A tryptophan in a helix, flanked in space by proline-rich loops, was the most distinctive residue of the site on this target, a bacterial SnoaL-like domain-containing protein. The binder was a helical miniprotein of 87 residues. All structures and binding outcomes here were predicted by computer, not measured.

Target sequence: MSRTLTRALLVITALFSEVPAMAASPEENRKVITDYYAAYAAGDMSKVADFFADDIEWHIPGHHPLAGTKRGKAEVAAFFQQLGKAGFRAELIALMADENWVIDMHRGWSNREVGNVDTIWVLAFRIENGKIREARNFSYDQAAADTFFWQVYPLKPLPERLAD

Starting binder: MFEQLKAIAEQALNAEDLDDLEEVQASIDEMVEENEGGEMPEDVQYFLIYLSELIYDALRAGEEMRKLLFEALRNKAKEALEYVEEQ

Co-folded model of the target and the binder:
Amino acid sequence: MSRTLTRALLVITALFSEVPAMAASPEENRKVITDYYAAYAAGDMSKVADFFADDIEWHIPGHHPLAGTKRGKAEVAAFFQQLGKAGFRAELIALMADENWVIDMHRGWSNREVGNVDTIWVLAFRIENGKIREARNFSYDQAAADTFFWQVYPLKPLPERLAD
Amino acid sequence: MFEQLKAIAEQALNAEDLDDLEEVQASIDEMVEENEGGEMPEDVQYFLIYLSELIYDALRAGEEMRKLLFEALRNKAKEALEYVEEQ
């Protein structure tokens, strides 16, 4: 009895310890991003956060009020809430994936009465365990992006900002 | 100026309800008005804008999103305190 249980435990342990974590296929990784985009388009930001790893890092380049690395689900969700107020829109151009990454290229523009941007953006997503673990934004025209975000989020008292 | 930012960040870190958020925003507004026409370092402006946008969103958010926004606010407040200590 003891020897039989010990052998069964070792076989089970060896089987589990020798099975590598299966790498996700490019198609599975691409689907994570298309499903994330669908959730975003549906407007449920709490559902959108379900696509993020708990320790997600999202790198926003530039020298403007929204720039910097967002760490964790709360900061990333807050960033997208802020970005939504800018009236920013996106149209997908291309979405490519490998075993670890999904690369997005999209047109991104705003349609505000004043202070707009319209340029090409690239996002590099690193996927781990079916979640977005890291994202990095790239702007074709970072100077235009910086100018736009400083115009959207000027430092003024709250009542004046609400009139924008 | 760094002492004003420190005080605001400490208020934000300790905020627990919407009334507290309004008080933090009033402190931000007062600091901005007091420094109107002067030179405010870009990093100080960054922190004030970011805190103010989080507060604005939290005042208008539903319950589920508000929890995330309070967490983001506390994180940014901690970053502001670390920034001030390095100055």
């Amino acid at each position: 009895m003891s020897r039989t249980l010990t052998r069964a435990l070792l076989v089970i342990t060896a089987l589990f310890s020798e099975v590598p974590a299966m790498a996700a296929s490019p198609e599975e990784n691409r689907k994570v991003i298309t499903d994330y985009y669908a959730a975003y388009a549906a407007g449920d930001m709490s559902k959108v956060a379900d696509f993020f790893a708990d320790d997600i890092e999202w790198h926003i380049p530039g020298h403007h009020p929204l720039a910097g690395t967002k760490r964790g689900k709360a900061e990333v969700a807050a960033f997208f809430q802020q970005l939504g107020k800018a009236g920013f829109r996106a149209e997908l151009i291309a979405l490519m994936a490998d075993e670890n990454w999904v690369i997005d290229m999209h047109r991104g523009w705003s349609n505000r009465e004043v202070g707009n941007v319209d340029t090409i953006w690239v996002l590099a997503f690193r996927i781990e365990n079916g979640k977005i673990r890291e994202a990095r934004n790239f702007s074709y025209d970072q100077a235009a992006a910086d100018t736009f975000f400083w115009q959207v989020y000027p430092l003024k008292p709250l009542p004046e900002r609400l009139a924008d | 100026m760094f002492e004003q930012l420190k005080a605001i960040a400490e208020q934000a870190l300790n905020a627990e309800d919407l009334d507290d958020l309004e008080e933090v925003q009033a402190s931000i507004d007062e600091m901005v008005e007091e420094n109107e026409g002067g030179e405010m370092p870009e990093d100080v402006q960054y922190f004030l804008i970011y805190l103010s946008e989080l507060i604005y969103d939290a005042l208008r958010a539903g319950e589920e999103m508000r929890k995330l926004l309070f967490e983001a606010l506390r994180n940014k407040a901690k970053e502001a305190l670390e920034y001030v200590e390095e100055q």

## Variant 1: position 46

The binder mutation p.Tyr46Gln was predicted to improve binding. In helix 3, the tyrosine had rested on target Pro65; glutamine lay against target His64 and Trp150 and hydrogen-bonded to the His64 backbone. A flexible amide probably suited this exposed loop backbone better than a rigid ring. Elsewhere, binder Glu33 reached target Pro157, while binder Ser52 lost its backbone hydrogen bond to target Arg161. This variant became the running best.

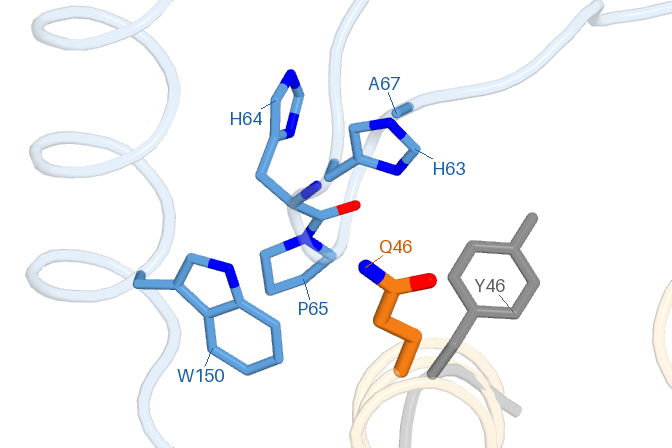
p.Tyr46Gln near target His64, Pro65 and Trp150, with the old side chain gray, the new one orange and target residues blue. Throughout, dashed lines are the polar contacts of just the one model drawn; a bond that most other predictions lack is treated as absent in the text.

## Variant 2: position 49

With p.Ile49Val, predicted binding was essentially unchanged. The shorter side chain gave up target Trp150 and Pro154 but kept Pro65, Tyr153 and Leu155, suggesting that valine covered the important part of this hydrophobic patch. Isoleucine stayed in the running best.

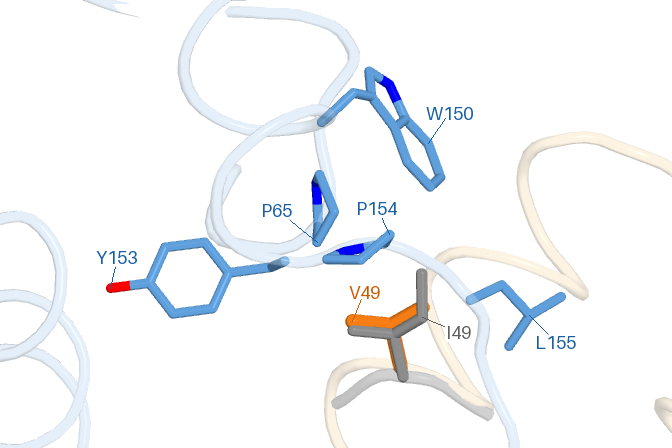
p.Ile49Val among target Pro65, Trp150, Tyr153, Pro154 and Leu155.

## Variant 3: position 68

The calculation strongly disfavored p.Leu68Val. Leucine, in helix 4, had packed against target Ala74, and the variant could not be placed reliably. Valine is shorter and, being beta-branched, less comfortable in a helix; either property might have mattered.

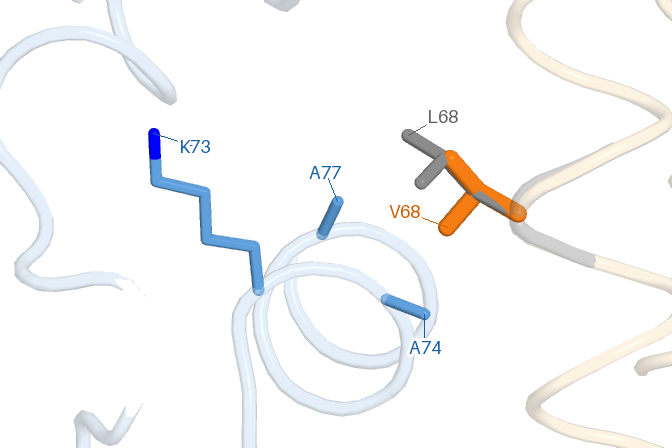
p.Leu68Val, overlaid on the earlier pose, near target Ala74 and Ala77.

## Variant 4: positions 29, 50, 56 and 75

The combination p.Asp29Ile + p.Tyr50Lys + p.Tyr56Ile + p.Asn75Arg was predicted to bind far worse. No dependable arrangement emerged. It removed the side chains that had hydrogen-bonded to the target's Leu158 backbone (Asp29) and Glu75 (Asn75), along with two contacting rings. Lysine at 50 might also have been repelled by target Lys70, but no single cause was isolated.

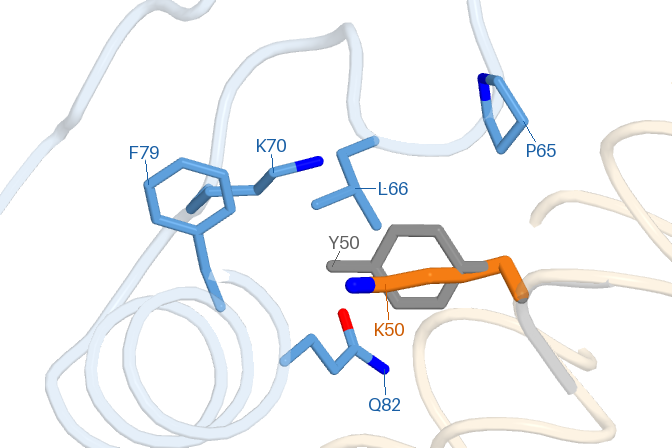
p.Tyr50Lys, overlaid on the earlier pose, near target Leu66, Lys70 and Gln82.

## Variant 5: position 75

On its own, p.Asn75Tyr was predicted to impair binding severely. The binder's asparagine had lain against target Glu75 and hydrogen-bonded to it; with tyrosine, the complex became uncertain. A bulky ring probably could not reproduce that short polar contact.

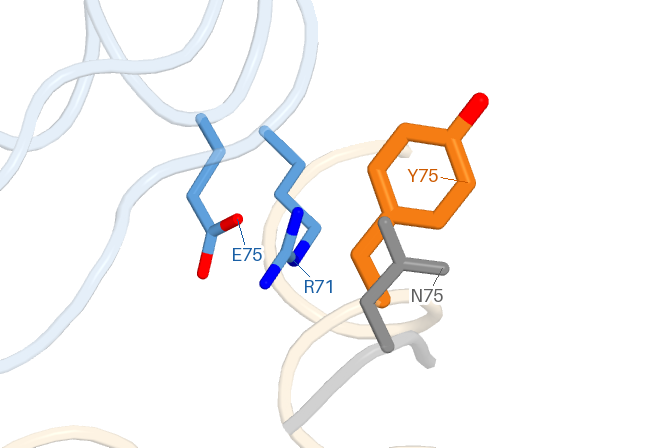
p.Asn75Tyr near target Arg71 and Glu75.

## Variant 6: positions 45, 47, 49 and 57

The modelled interface improved with p.Gln45Ser + p.Phe47Lys + p.Ile49Val + p.Asp57Ser. Ser45 kept glutamine's contacts with target Trp150 and Leu155, position 47 made no consistent target contact before or after, and Val49 behaved as it had alone. Position 57 traded packing on target Gln81 and a salt bridge to Lys85 for a hydrogen bond to Gln82.

Binder Lys76 gained a salt bridge to target Glu75 and a hydrogen bond to the Thr69 backbone, while binder Glu42 and Tyr50 lost their packing on target Trp150 and Lys70, respectively. Smaller side chains may have let the helices settle differently. Valine alone had been neutral, and the other mutations were not separated. All four entered the running best.

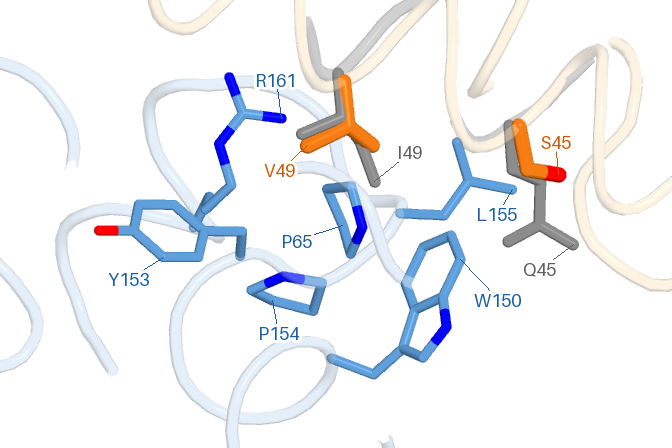
p.Ile49Val and p.Gln45Ser near target Pro65, Trp150, Tyr153 and Leu155.

## Variant 7: position 56

The calculation favored p.Tyr56His, which joined the running best. Histidine touched target Leu158 and Leu162 just as tyrosine had, so the contacts did not explain the gain. The smaller ring may simply have fitted more easily.

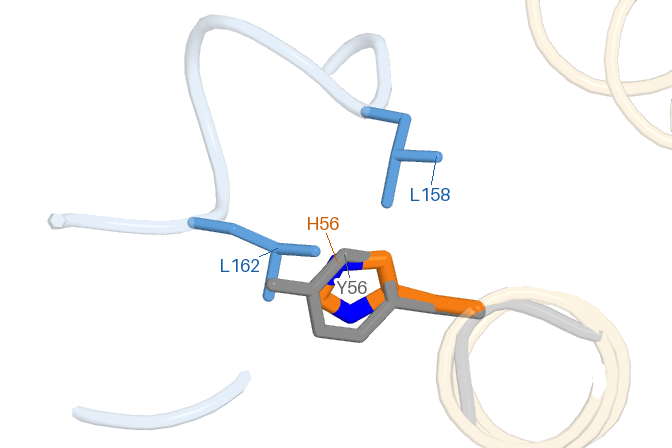
p.Tyr56His beside target Leu158 and Leu162.

## Variant 8: positions 53, 57, 65 and 72

Predicted binding fell sharply with p.Glu53Asn + p.Ser57Asp + p.Met65Phe + p.Ala72Ser. The model found no convincing placement. Binder Glu53 had formed salt bridges with target Lys85 and Arg161, which neutral asparagine could not replace. That was a plausible cause, although Ser57's hydrogen bond, Ala72's packing on target Glu75 and the peripheral Met65 were also at stake.

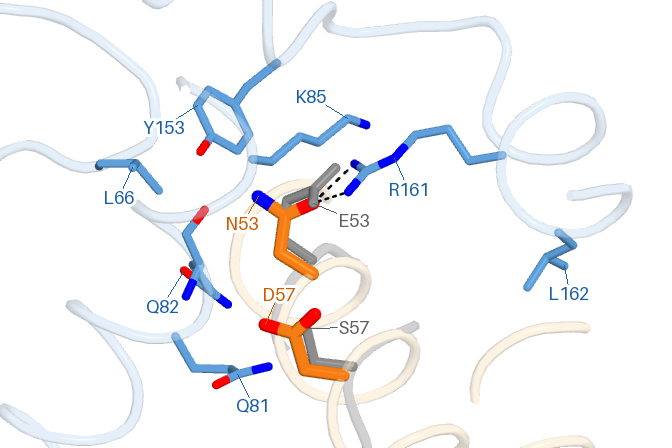
p.Glu53Asn and p.Ser57Asp near target Gln82, Lys85, Tyr153 and Arg161.

## Variant 9: positions 49, 54, 56 and 68

With p.Val49Ser + p.Leu54Ile + p.His56Phe + p.Leu68Phe, the modelled interface deteriorated greatly. Ser49 kept target Pro65 and reached Trp150 but lost Tyr153 and Leu155, while Ile54 only grazed Gln82, which leucine had packed against. The phenylalanines at 56 and 68 added target Arg161 and Ala77, respectively. Binder Val32 and Met40 also lost contacts along target residues 155–157. Weaker hydrophobic cover of that loop may have outweighed the additions.

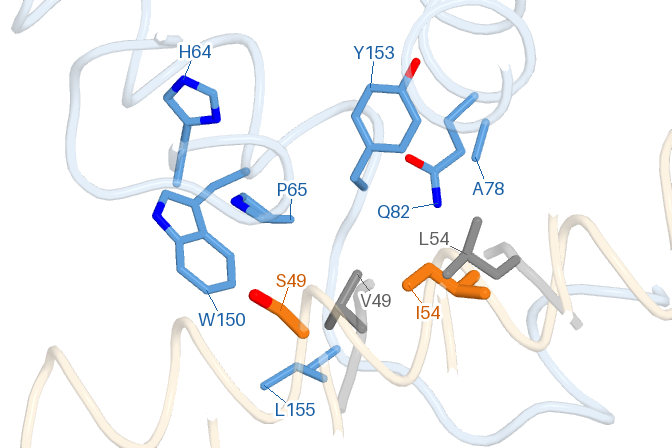
p.Val49Ser and p.Leu54Ile near target Pro65, Gln82, Tyr153 and Leu155.

## Variant 10: positions 56, 72, 75 and 76

The set p.His56Phe + p.Ala72Tyr + p.Asn75His + p.Lys76Asn was heavily disfavored by the calculation. Its position on the target was unresolved. Binder Ala72, Asn75 and Lys76 had all met target Glu75, so crowding and loss of the salt bridge were both possible causes, with the change at 56 confounding them.

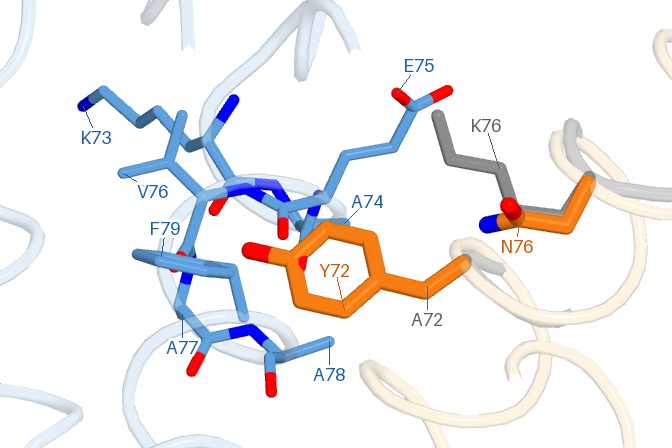
p.Ala72Tyr and p.Lys76Asn, overlaid on the earlier pose, near target Ala74, Glu75 and Ala78.

## Variant 11: position 50

The variant p.Tyr50Asn was predicted to bind much worse. Tyrosine had packed against target Leu66 and Gln82, whereas asparagine yielded no trustworthy complex. The small amide presumably could not fill the same space.

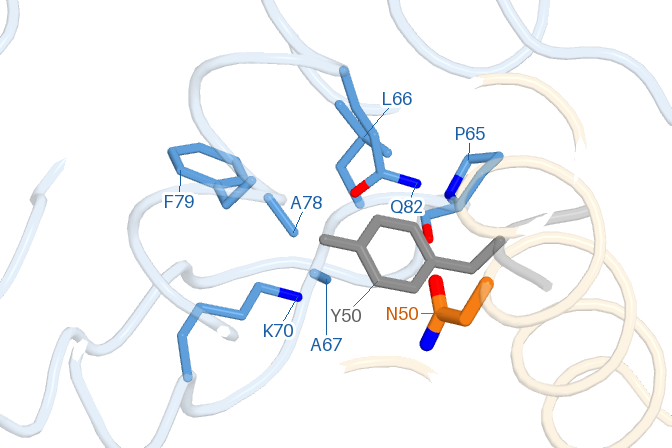
p.Tyr50Asn near target Leu66, Lys70 and Gln82.

## Variant 12: positions 32, 50, 56 and 68

Together, p.Val32Ile + p.Tyr50Ser + p.His56Arg + p.Leu68Tyr were predicted to impair binding. Ile32 preserved valine's contacts, and Tyr68 added target Ala77. Ser50 exchanged the ring's packing for a hydrogen bond to the target's Pro65 backbone, perhaps a partial compensation. Arg56 retained both target leucines but brought its positive charge close to Lys85.

Binder Val49 gained target Trp150, but binder Gln46 left Pro65, and Ser57 and Lys76 lost their hydrogen bonds to Gln82 and Thr69. Repulsion and lost packing could both have contributed.

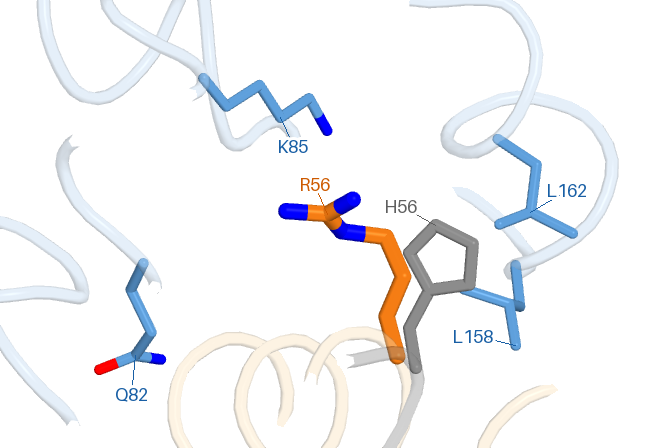
p.His56Arg near target Lys85, Leu158 and Leu162.

## Variant 13: positions 50, 65, 76 and 79

The calculation weighed heavily against p.Tyr50Phe + p.Met65Glu + p.Lys76Glu + p.Glu79Val. No reliable binding mode remained. Reversing the charge at binder 76 would have turned attraction to target Glu75 into repulsion, even as Val79 removed a like charge nearby. The importance of Tyr50's hydroxyl could not be judged from this mixture.

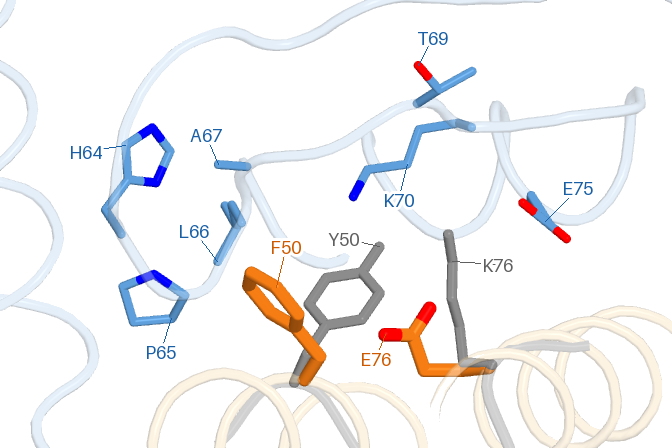
p.Tyr50Phe and p.Lys76Glu, overlaid on the earlier pose, near target Leu66, Thr69, Lys70 and Glu75.

## Variant 14: positions 29, 42, 46 and 79

For p.Asp29Phe + p.Glu42Leu + p.Gln46Trp + p.Glu79Tyr, the modelled interface deteriorated drastically. The binder could not be positioned with confidence. Large rings replaced Asp29, which had hydrogen-bonded to the target's Leu158 backbone, and Gln46, which had fitted against His64, Pro65 and Trp150. These seemed likelier causes than the marginal glutamates, though neither was tested alone.

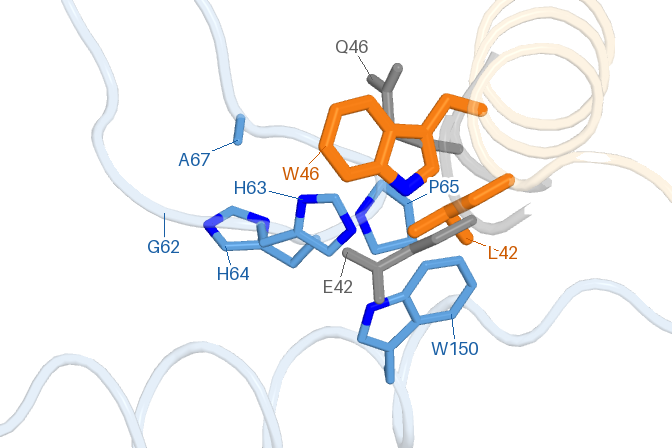
p.Gln46Trp and p.Glu42Leu near target His63, His64, Pro65 and Trp150.

## Variant 15: position 50

The mutation p.Tyr50Trp was predicted to bind far worse. Tryptophan kept target Leu66 and Gln82 and added Lys70 and Phe79. However, binder Ser45 lost target Leu155, and binder Ser52 and Glu53 lost their hydrogen bond and salt bridge to Arg161. The larger ring may have levered helix 3 away from that loop, gaining local contacts at the expense of the overall fit.

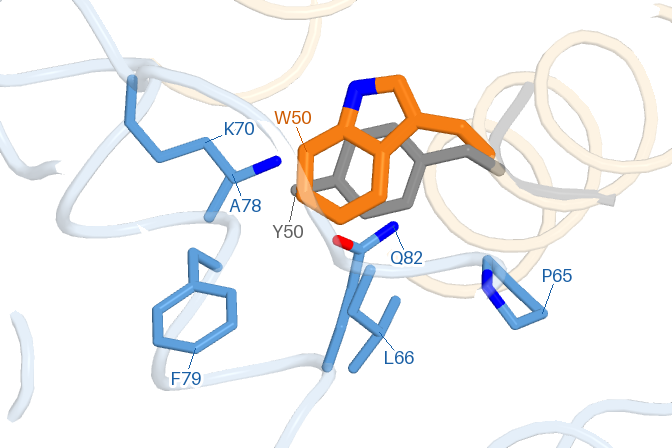
p.Tyr50Trp among target Leu66, Lys70, Phe79 and Gln82.

## Variant 16: positions 33, 57, 68 and 75

A large loss of predicted binding followed p.Glu33Ile + p.Ser57Glu + p.Leu68Ile + p.Asn75Gln. The complex was too uncertain to read. The original side chains had met target Pro157, Gln82, Ala74 and Glu75, respectively. Beta-branching at 68 and extra length at 75 echoed variants 3 and 5, without establishing either as the cause.

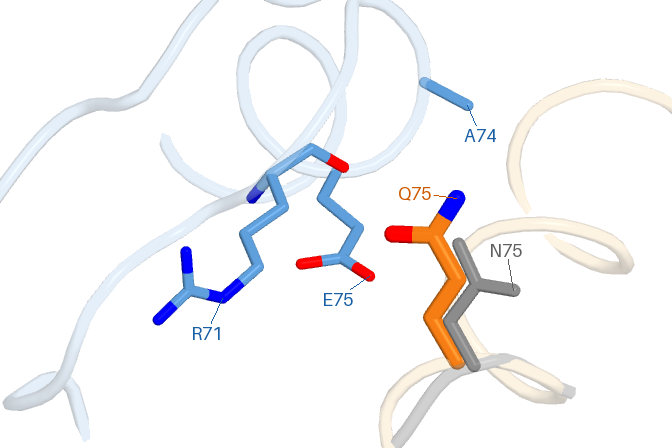
p.Asn75Gln, overlaid on the earlier pose, near target Arg71, Ala74 and Glu75.

## Variant 17: positions 53, 54, 56 and 79

The combination p.Glu53Gln + p.Leu54Asn + p.His56Arg + p.Glu79Asp was strongly disfavored by the calculation. It gave no credible placement. Neutralizing binder 53 while adding arginine at 56 probably suited target Lys85 and Arg161 poorly, and shortening Leu54 may have cost its packing on Gln82.

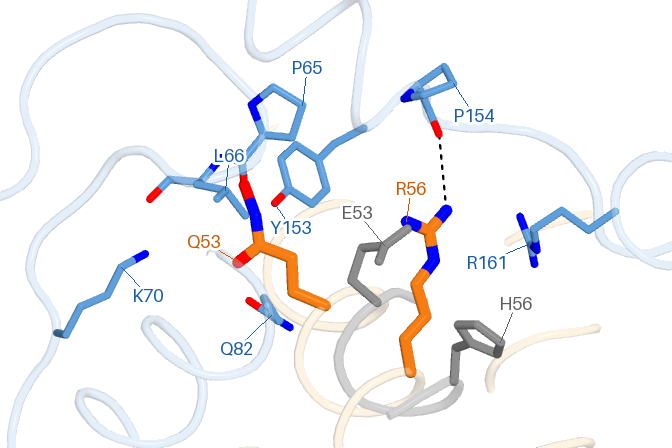
p.Glu53Gln and p.His56Arg with target Gln82, Tyr153 and Arg161.

## The resulting design

Variant 7 was the best overall, carrying p.Gln45Ser + p.Tyr46Gln + p.Phe47Lys + p.Ile49Val + p.Tyr56His + p.Asp57Ser. It had a confidently modelled interface and was predicted to bind far better than the starting design.

Final binder: MFEQLKAIAEQALNAEDLDDLEEVQASIDEMVEENEGGEMPEDVSQKLVYLSELIHSALRAGEEMRKLLFEALRNKAKEALEYVEEQ

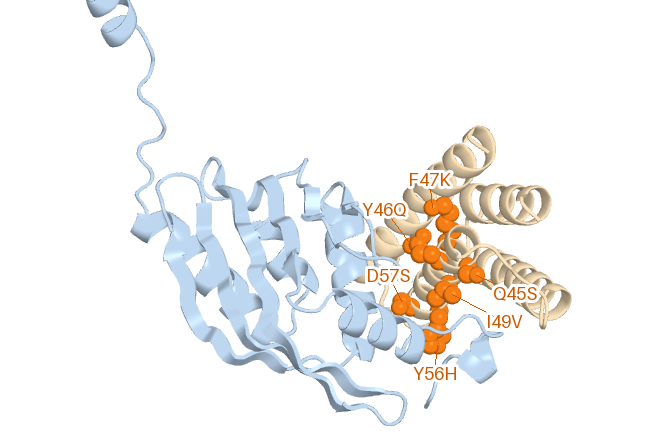
The final complex, with the target pale blue, the binder pale orange and side chains that differ from the start as orange spheres.

## What the target wanted

Along binder helix 3, the predictions favored glutamine over tyrosine at 46, beside target His64 and Trp150; valine or isoleucine at 49, against Pro65, Tyr153 and Leu155; and histidine over tyrosine at 56, against Leu158 and Leu162. At 50 they favored tyrosine, with both asparagine and tryptophan much worse. Glu53's pairing with target Lys85 and Arg161 appeared worth keeping, as did the serines at 45 and 57, although these were changed only in combinations.

On helix 4, the predictions favored leucine over valine at 68, against target Ala74, and asparagine over tyrosine at 75. Binder Ala72, Asn75 and Lys76 surrounded target Glu75, while Asp29, Val32 and Met40 held the target's 155–158 stretch.

The clearest things to avoid were resizing Tyr50 substantially, shortening Leu68 and putting a bulky ring at 75. More tentatively, the predictions argued against a polar residue at 49, loss of charge at 53, and like charges facing target Lys85 or Glu75.